# Minibinder mutations against a DUF4919 domain-containing protein

A phenylalanine near the N-terminus, the first of an adjacent pair, marked the site studied on this DUF4919 domain-containing protein from a Planctomycetota bacterium. Other hydrophobic residues lay nearby, along with several charged ones. The binder was a helical miniprotein of 70 residues.

Target sequence: MADDPFFTFLKDPNRDNFIAIRDVVRNHSSYAPYGQELNAAEKLLEGEDWNGFIDKGRELIPNYLLSPRFHLMRSFALKQIGDEESADMEAAMCMVCIEGIRSTGDGTEDAPWLVLRTLDEYDVLEQMGKSLKKQALVHKEGRALDRMECEDGEVVWFDVTDAFKKLNEEMGEGKSGQ

Starting binder: MSKEAKEELFKLIEVLMKALEDFFEAFGIDPEEFLSQMSVEELVEVLEALKIDWRKYISEETYEEIKKLR

Predicted complex (target, then binder):
């Protein structure tokens, strides 16, 4: 049983283990990188419906299983209802997801960080203490890359190919006629 | 391991299982079967990888007993 890829990733958050659970998420039918379900659920937090948000988590997994933002939001809600132990666990899961993303490269154009959705890019920048100045989508050798220029002049690169391909599939814009 | 240490460890296991509940449901994983195959060493590996300050939740005696199992 126990060599489930998510649990394996939690035990040792390295690149290979992250890629394994990432592949499970991106190939699951719920994967919706441009979906608005987390934004909609955020309204529950704004209305202080902490338990409503926590319960909503069942509908947000597995799509958001590896989303740092999702785990941070759950941590916040759990803290509001006094469940400090669970809140600490979810905050830790937020950080492990960021560690997983950063394990996929070094943020350069040649070794960009792999993300399941563009939201994850902003979570990584925030964890780095960086403020975004300018963002550009660059297509290179069949990949879709986001070039993120920060206010301090640092440039980091994210690979958003999976999200971009999913968007194209949903819009029916495949032009690979064969 | 003392009875008190086992009870404190069980509490940490419950927190972990609660955090994994939605994952288990989404992938059809039986929590009892999963738990029956999880060792104390695996729990400690997860807690350490997550960088949780588990000393906040267990006694110093239990912490030292757990370290001896490593």
């Amino acid at each position: 049983m126990a060599d489930d890829p998510f649990f394996t990733f939690l035990k040792d958050p390295n690149r290979d283990n992250f890629i394994a659970i990432r592949d499970v998420v991106r190939n699951h039918s719920s994967y919706a990188p441009y979906g608005q379900e987390l934004n909609a659920a955020e309204k529950l937090l704004e209305g202080e419906d902490w338990n409503g948000f926590i319960d909503k988590g069942r509908e947000l997994i597995p799509n958001y299983l590896l989303s740092p933002r999702f785990h941070l939001m759950r941590s916040f809600a759990l803290k509001q209802i006094g469940d400090e132990e669970s809140a600490d666990m979810e905050a830790a899961m937020c950080m492990v997801c960021i560690e997983g993303i950063r394990s996929t490269g070094d943020g350069t154009e040649d070794a960009p960080w792999l993300v399941l959705r563009t939201l994850d890019e902003y979570d990584v920048l925030e964890q780095m203490g960086k403020s975004l100045k300018k963002q550009a989508l660059v297509h290179k050798e069949g990949r879709a890359l986001d070039r993120m220029e920060c206010e301090d002049g640092e440039v980091v690169w994210f690979d958003v190919t999976d999200a971009f391909k999913k968007l194209n599939e949903e819009m029916g814009e495949g032009k690979s006629g064969q | 391991m003392s009875k008190e240490a086992k009870e404190e460890l069980f509490k940490l296991i419950e927190v972990l299982m609660k955090a994994l509940e939605d994952f288990f449901e989404a992938f059809g994983i039986d929590p009892e079967e999963f738990l029956s195959q999880m060792s104390v060493e695996e729990l400690v590996e997860v807690l350490e990888a997550l960088k949780i300050d588990w000393r906040k939740y267990i006694s110093e005696e239990t912490y030292e007993e757990i370290k001896k199992l490593r």

All structures and effects here were computed, so each outcome reflects a predicted interface and not a laboratory measurement. Each mutant was made from the baseline, meaning the best design up to that point, and compared with it.

## Helix 3 and the following loop

The Ile58Val mutation was predicted to compromise affinity severely. Binder Ile58 sat in the loop after helix 3 and had no consistent contact with the target, yet with valine the complex could not be modelled with confidence. Interface contacts did not explain this, though the extra carbon of isoleucine may have supported the binder's own fold.

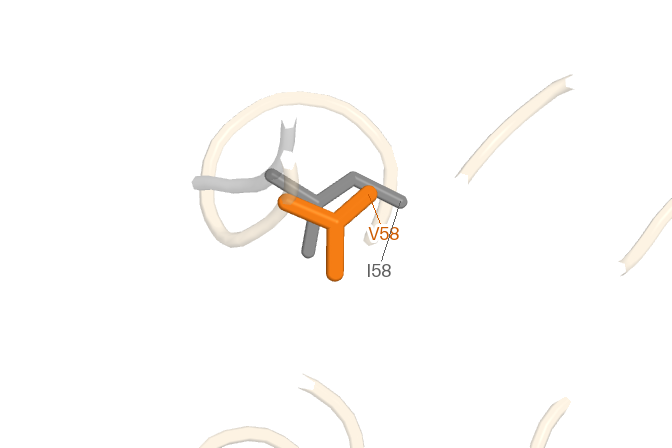
Ile58Val overlaid on the earlier design's pose, with the old side chain gray, the new one orange and no target residue (blue in these close-ups) near enough to draw. Each close-up shows one of several predicted models, with close polar atoms joined by dashes; the text follows the consensus of the predictions, so the two can differ.

As for Leu50Asp, the binder ended up binding worse in the prediction. Leu50, in helix 3, had rested against target Ala92, Met93 and Val96, and aspartate reached only Val96. A short, charged side chain probably covered this greasy patch poorly and paid a price for shedding water. The starting design remained the baseline.

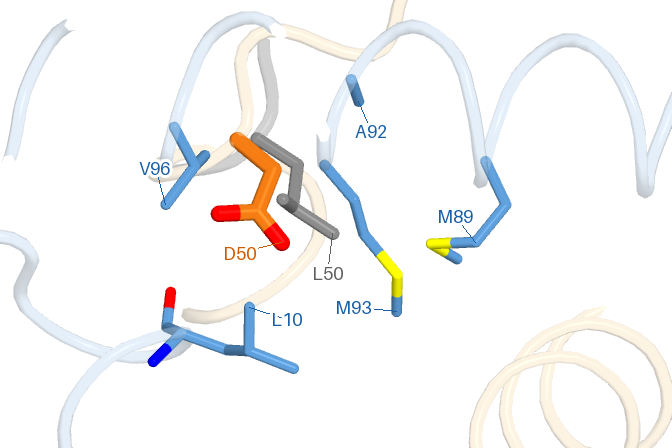
Leu50Asp with target Leu10, Met89, Ala92, Met93 and Val96.

## The aromatic residues of helix 1

The Phe23Arg mutant's predicted affinity was lower than the baseline's. Binder Phe23 had lain against target Asp4, Phe6 and Leu65. Arginine kept Phe6 and Leu65 and formed a salt bridge with target Glu90, but farther back along the helix, binder Val15 and Leu16 lost touch with target Met89. The new charge pair apparently did not make up for the missing ring and the altered packing.

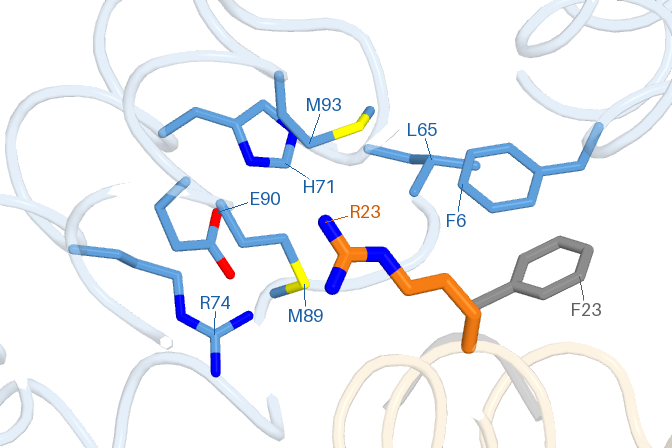
Phe23Arg with target Phe6, Leu65, Met89 and Glu90 among the residues drawn.

Phe27Leu made predicted binding much weaker. One turn past position 23, the binder's phenylalanine had nestled against target Val24, His28 and Pro62. The leucine mutant had no reliable placement on the target. Since leucine is also hydrophobic, the size or flat face of the ring was probably what mattered.

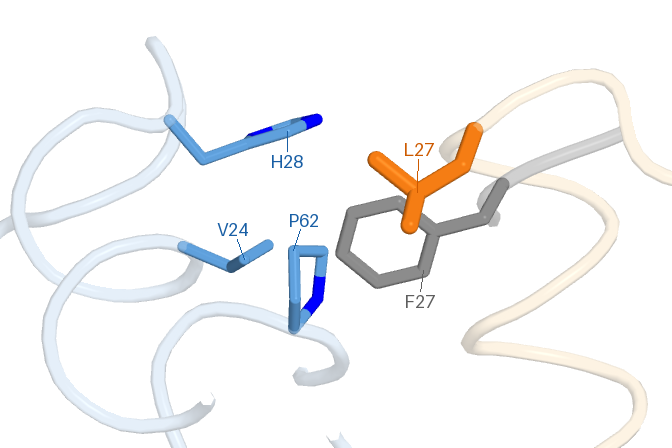
Phe27Leu with target Val24, His28 and Pro62.

When Phe23Tyr was applied to the binder, predicted binding went up sharply. Tyrosine preserved the ring's contacts with target Asp4, Phe6 and Leu65 and added a hydrogen bond to Asp4. Its hydroxyl seemed well suited to a spot where a hydrophobic surface met an acidic residue. Elsewhere, binder Phe34, Met38 and Leu43 gained contacts near the target's N-terminus, while binder Glu42 lost its salt bridge with target Lys11. This mutant became the baseline.

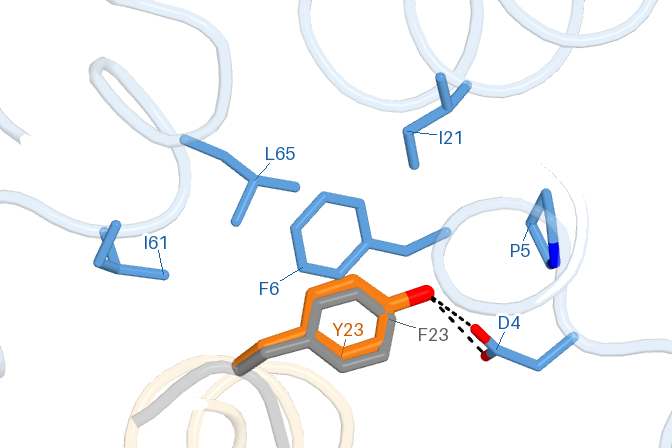
Phe23Tyr with target Asp4, Pro5, Phe6, Ile21, Ile61 and Leu65.

## Along helices 1 and 3

In comparison to the new baseline, the binder carrying Lys6Glu showed essentially no change in predicted affinity. Binder position 6, early in helix 1, had no lasting contact with the target as either residue. It was presumably too far from the interface for a charge reversal to matter, and lysine was retained.

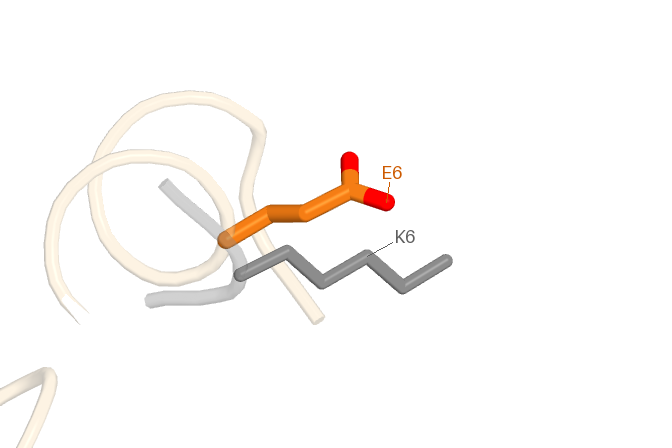
Lys6Glu, with no target residue close enough to be drawn.

The Ala5Gly mutation largely spared predicted affinity. Neither residue at this early helix 1 position engaged the target, although some contacts came and went elsewhere. Glycine tends to destabilize helices, but any such cost so near the binder's N-terminus did not show in the outcome. Alanine stayed.

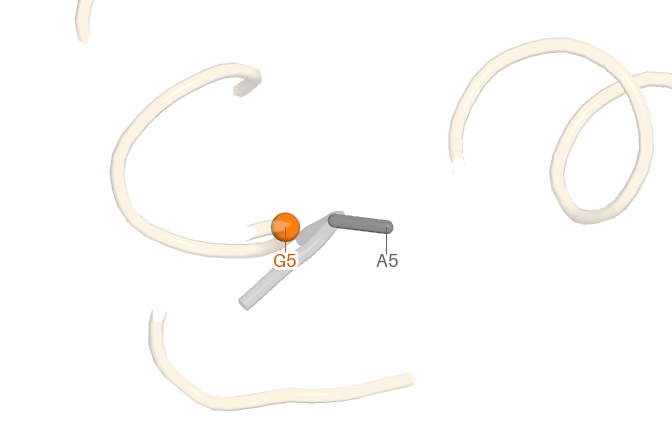
Ala5Gly, with no target residue within drawing range.

As for Tyr23Gln, the binder ended up with far worse predicted binding. Glutamine can form hydrogen bonds, but it lacks the ring that tyrosine had set against target Phe6 and Leu65, and no trustworthy arrangement of the complex emerged. The bond to target Asp4 therefore seemed useful only in combination with that packing.

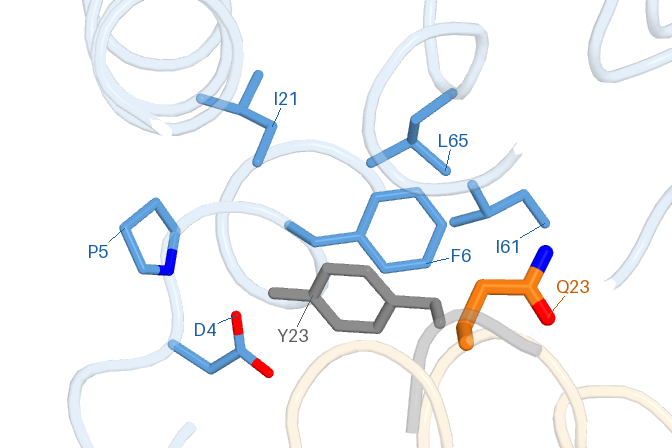
Tyr23Gln with target Asp4, Pro5, Phe6, Ile21, Ile61 and Leu65.

The Glu45Met mutant's computed affinity was about the same as the baseline's. In helix 3, both glutamate and methionine leaned on target Lys11. Glu45 had formed no salt bridge there, so its charge may have contributed little, and in the mutant binder Glu42 paired with that lysine. The mutation was not kept.

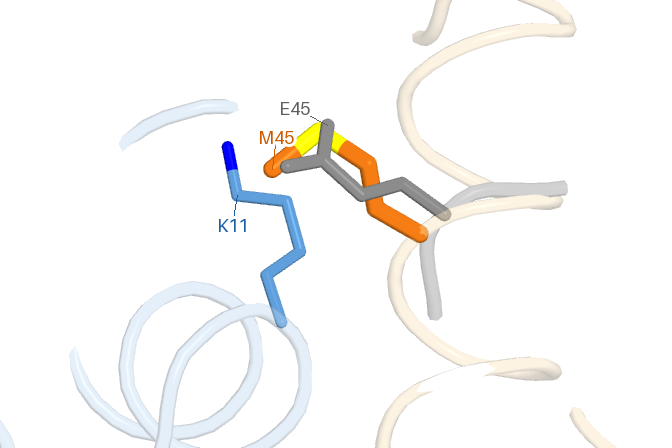
Glu45Met with target Lys11.

Leu16Met made little difference to predicted binding. Leu16, in the middle of helix 1, had touched target Met89, and methionine held that contact while extending to target Phe7. The two side chains are similar in size and hydrophobicity, which may be why either served. The longer reach brought no clear benefit, so leucine remained.

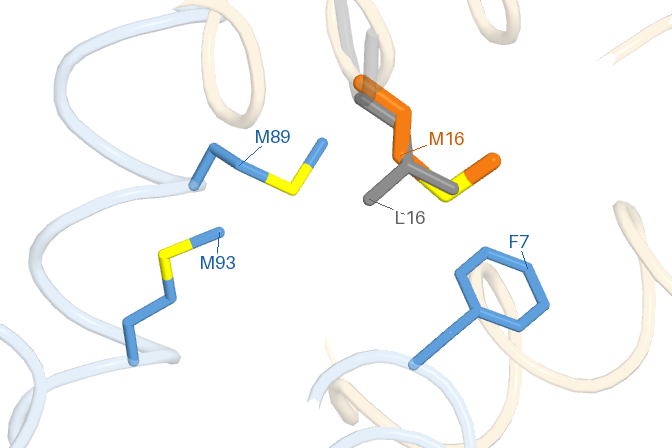
Leu16Met with target Phe7, Met89 and Met93.

When Leu20Val was applied, modelled binding went down steeply. Leu20, in helix 1, had pressed against target Phe6, whereas valine met target Phe7 instead. Binder Lys18 also lost its salt bridge to target Asp83, and binder Val15 came away from target Glu85. Valine is shorter and less suited to helices, so it may have both uncovered Phe6 and changed how the helix sat.

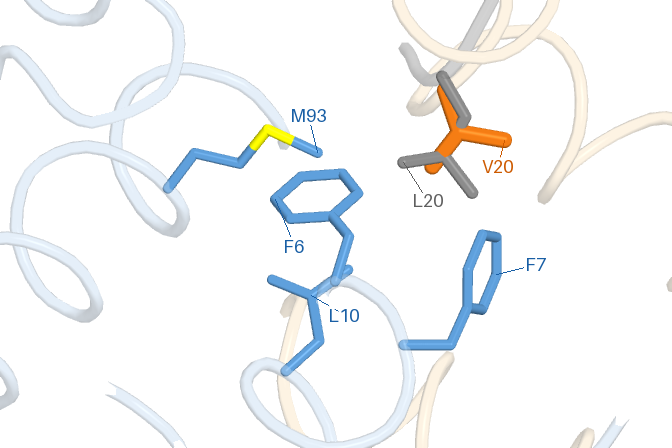
Leu20Val with target Phe6, Phe7, Leu10 and Met93.

In comparison to the baseline, the binder carrying Tyr23Asn showed a large loss of predicted affinity. As with glutamine, the model could not place the binder confidently. Asparagine is shorter still and probably could not fill the space tyrosine had occupied among target Asp4, Phe6 and Leu65. Both amides and arginine had now fallen short of a ring here, and Tyr23 stayed in the baseline.

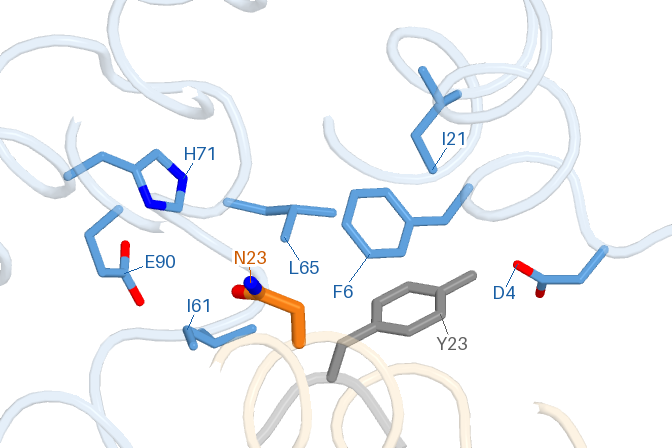
Tyr23Asn with target Asp4, Phe6, Ile61 and Leu65 among the residues drawn.

## Around the end of helix 3

The Ala49Tyr mutation compromised predicted affinity. In the baseline, this helix 3 alanine had touched target Lys11. Tyrosine instead lay against target Pro13 and Glu99 and hydrogen-bonded to the glutamate. These plausible new contacts left the loss unexplained, although the bulky ring may have fitted awkwardly where a methyl group had sufficed. The mutation was dropped.

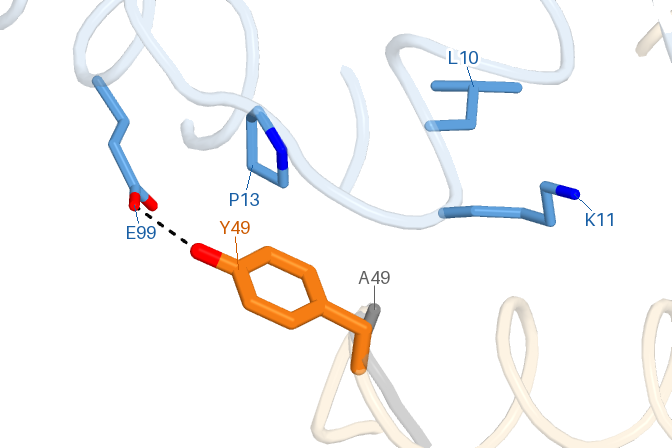
Ala49Tyr with target Leu10, Lys11, Pro13 and Glu99.

As for Ile52Phe, the binder ended up binding better in the prediction. Ile52, in the loop just past helix 3, had contacted target Asp88, Met89 and Ala92. Phenylalanine kept Asp88 and Met89 but gave up Ala92, and binder Glu42 regained its hold on target Phe7 and Lys11. Aromatic rings often pair well with methionine, so a better fit against Met89 was one possible reason. This mutant, carrying both Tyr23 and Phe52, became the baseline.

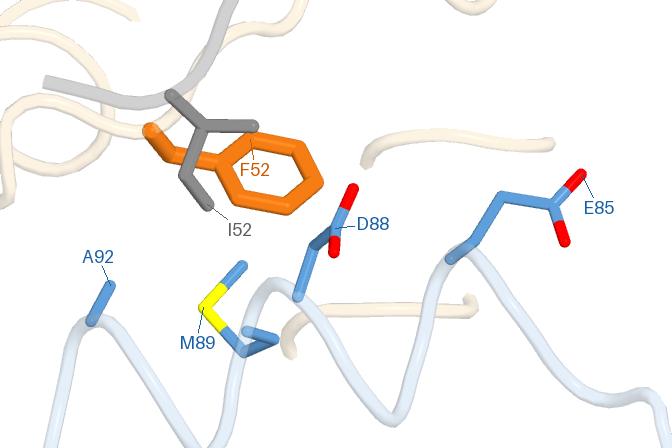
Ile52Phe with target Glu85, Asp88, Met89 and Ala92.

The Leu50Lys mutant's predicted affinity was far lower than the new baseline's. Lysine abandoned target Ala92 and Met93, kept Val96, and reached target Pro13 and Glu99, forming a salt bridge with the latter. Like aspartate earlier, it left part of the hydrophobic patch without this side chain's cover, and the salt bridge apparently could not compensate.

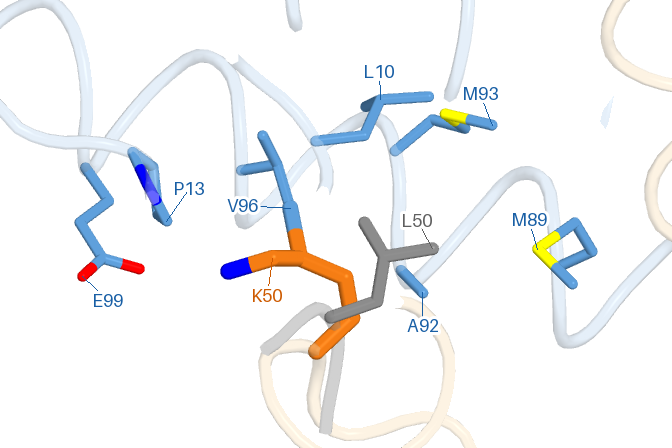
Leu50Lys with target Pro13, Ala92, Met93, Val96 and Glu99 among the residues drawn.

Leu50Phe made predicted binding weaker. The ring retained all of leucine's partners and also reached target Leu10 and Met89, but binder Glu42 lost its contacts with target Phe7 and Lys11, including the salt bridge. The larger side chain may have nudged helix 3 out of position. Together with the charged mutants, this suggested that the patch favored a nonpolar residue of about leucine's size, and Leu50 was retained.

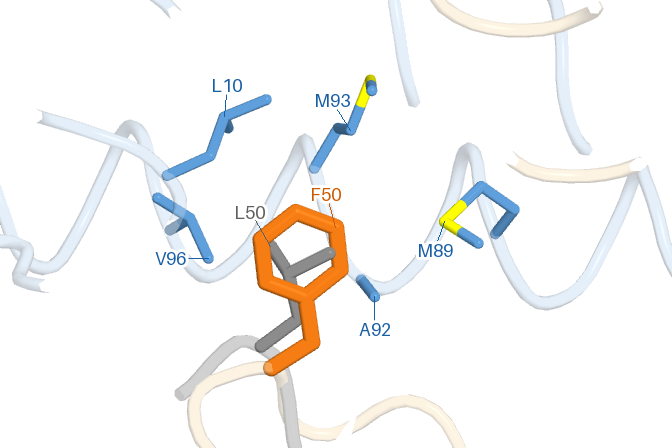
Leu50Phe with target Leu10, Met89, Ala92, Met93 and Val96.

When Phe52Met was applied, predicted binding went down. Methionine touched the same target residues as the ring had, Asp88 and Met89, while binder Phe34 lost contact with target Met1. The partners at position 52 thus did not account for the difference. Since phenylalanine had also outdone isoleucine, a broad, rigid face may have suited this spot better than a nonaromatic chain. Phe52 stayed.

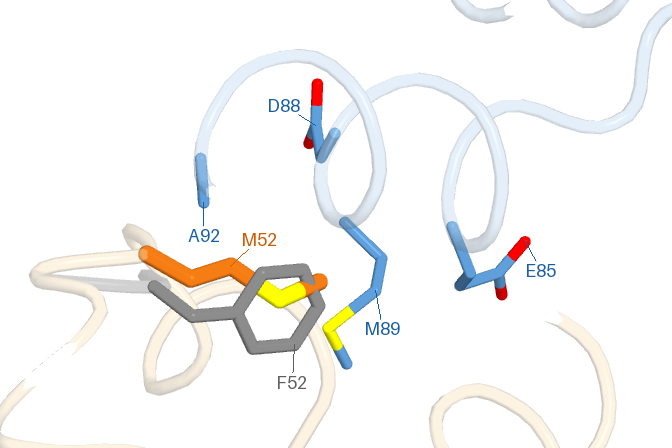
Phe52Met with target Glu85, Asp88, Met89 and Ala92.

## The interface as a whole

The best design combined Phe23Tyr and Ile52Phe. It was predicted to bind far better than the starting design, and its interface was modelled with confidence.

Final binder: MSKEAKEELFKLIEVLMKALEDYFEAFGIDPEEFLSQMSVEELVEVLEALKFDWRKYISEETYEEIKKLR

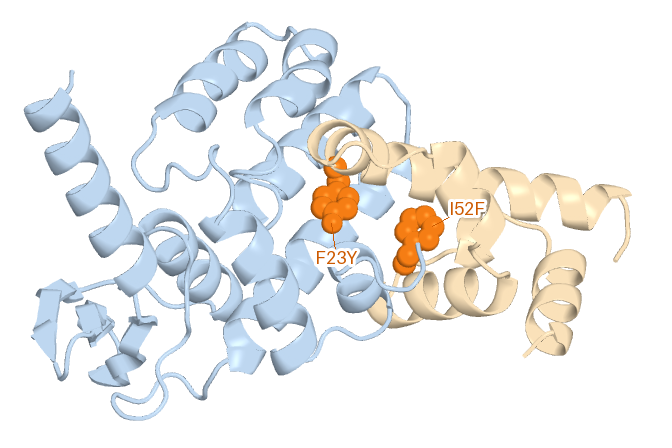
The final complex, with the target pale blue, the binder pale orange and the side chains that differ from the start shown as orange spheres.

The predictions favored well-fitted hydrophobic side chains, with particular demands on helix 1. Binder position 23 needed an aromatic ring against target Phe6 and Leu65, preferably tyrosine with its hydrogen bond to target Asp4. Binder Phe27, against target Val24, His28 and Pro62, and binder Leu20, against target Phe6, both fared poorly when made smaller. On the other part of the site, the models preferred leucine at binder position 50 over target Ala92, Met93 and Val96, and phenylalanine at binder position 52 beside target Asp88 and Met89.

Binder positions 5, 6, 16 and 45 tolerated the mutations tried. The salt bridges from binder Asp22 to target Arg58 and Arg74 were present in both the starting and final designs, but that residue was never mutated. The predictions argued against charged or amide side chains at binder position 23, charge at 50, bulky rings at 49 or 50, and trimming Ile58, despite its lack of steady target contact. New salt bridges did not rescue predicted affinity where they replaced hydrophobic packing.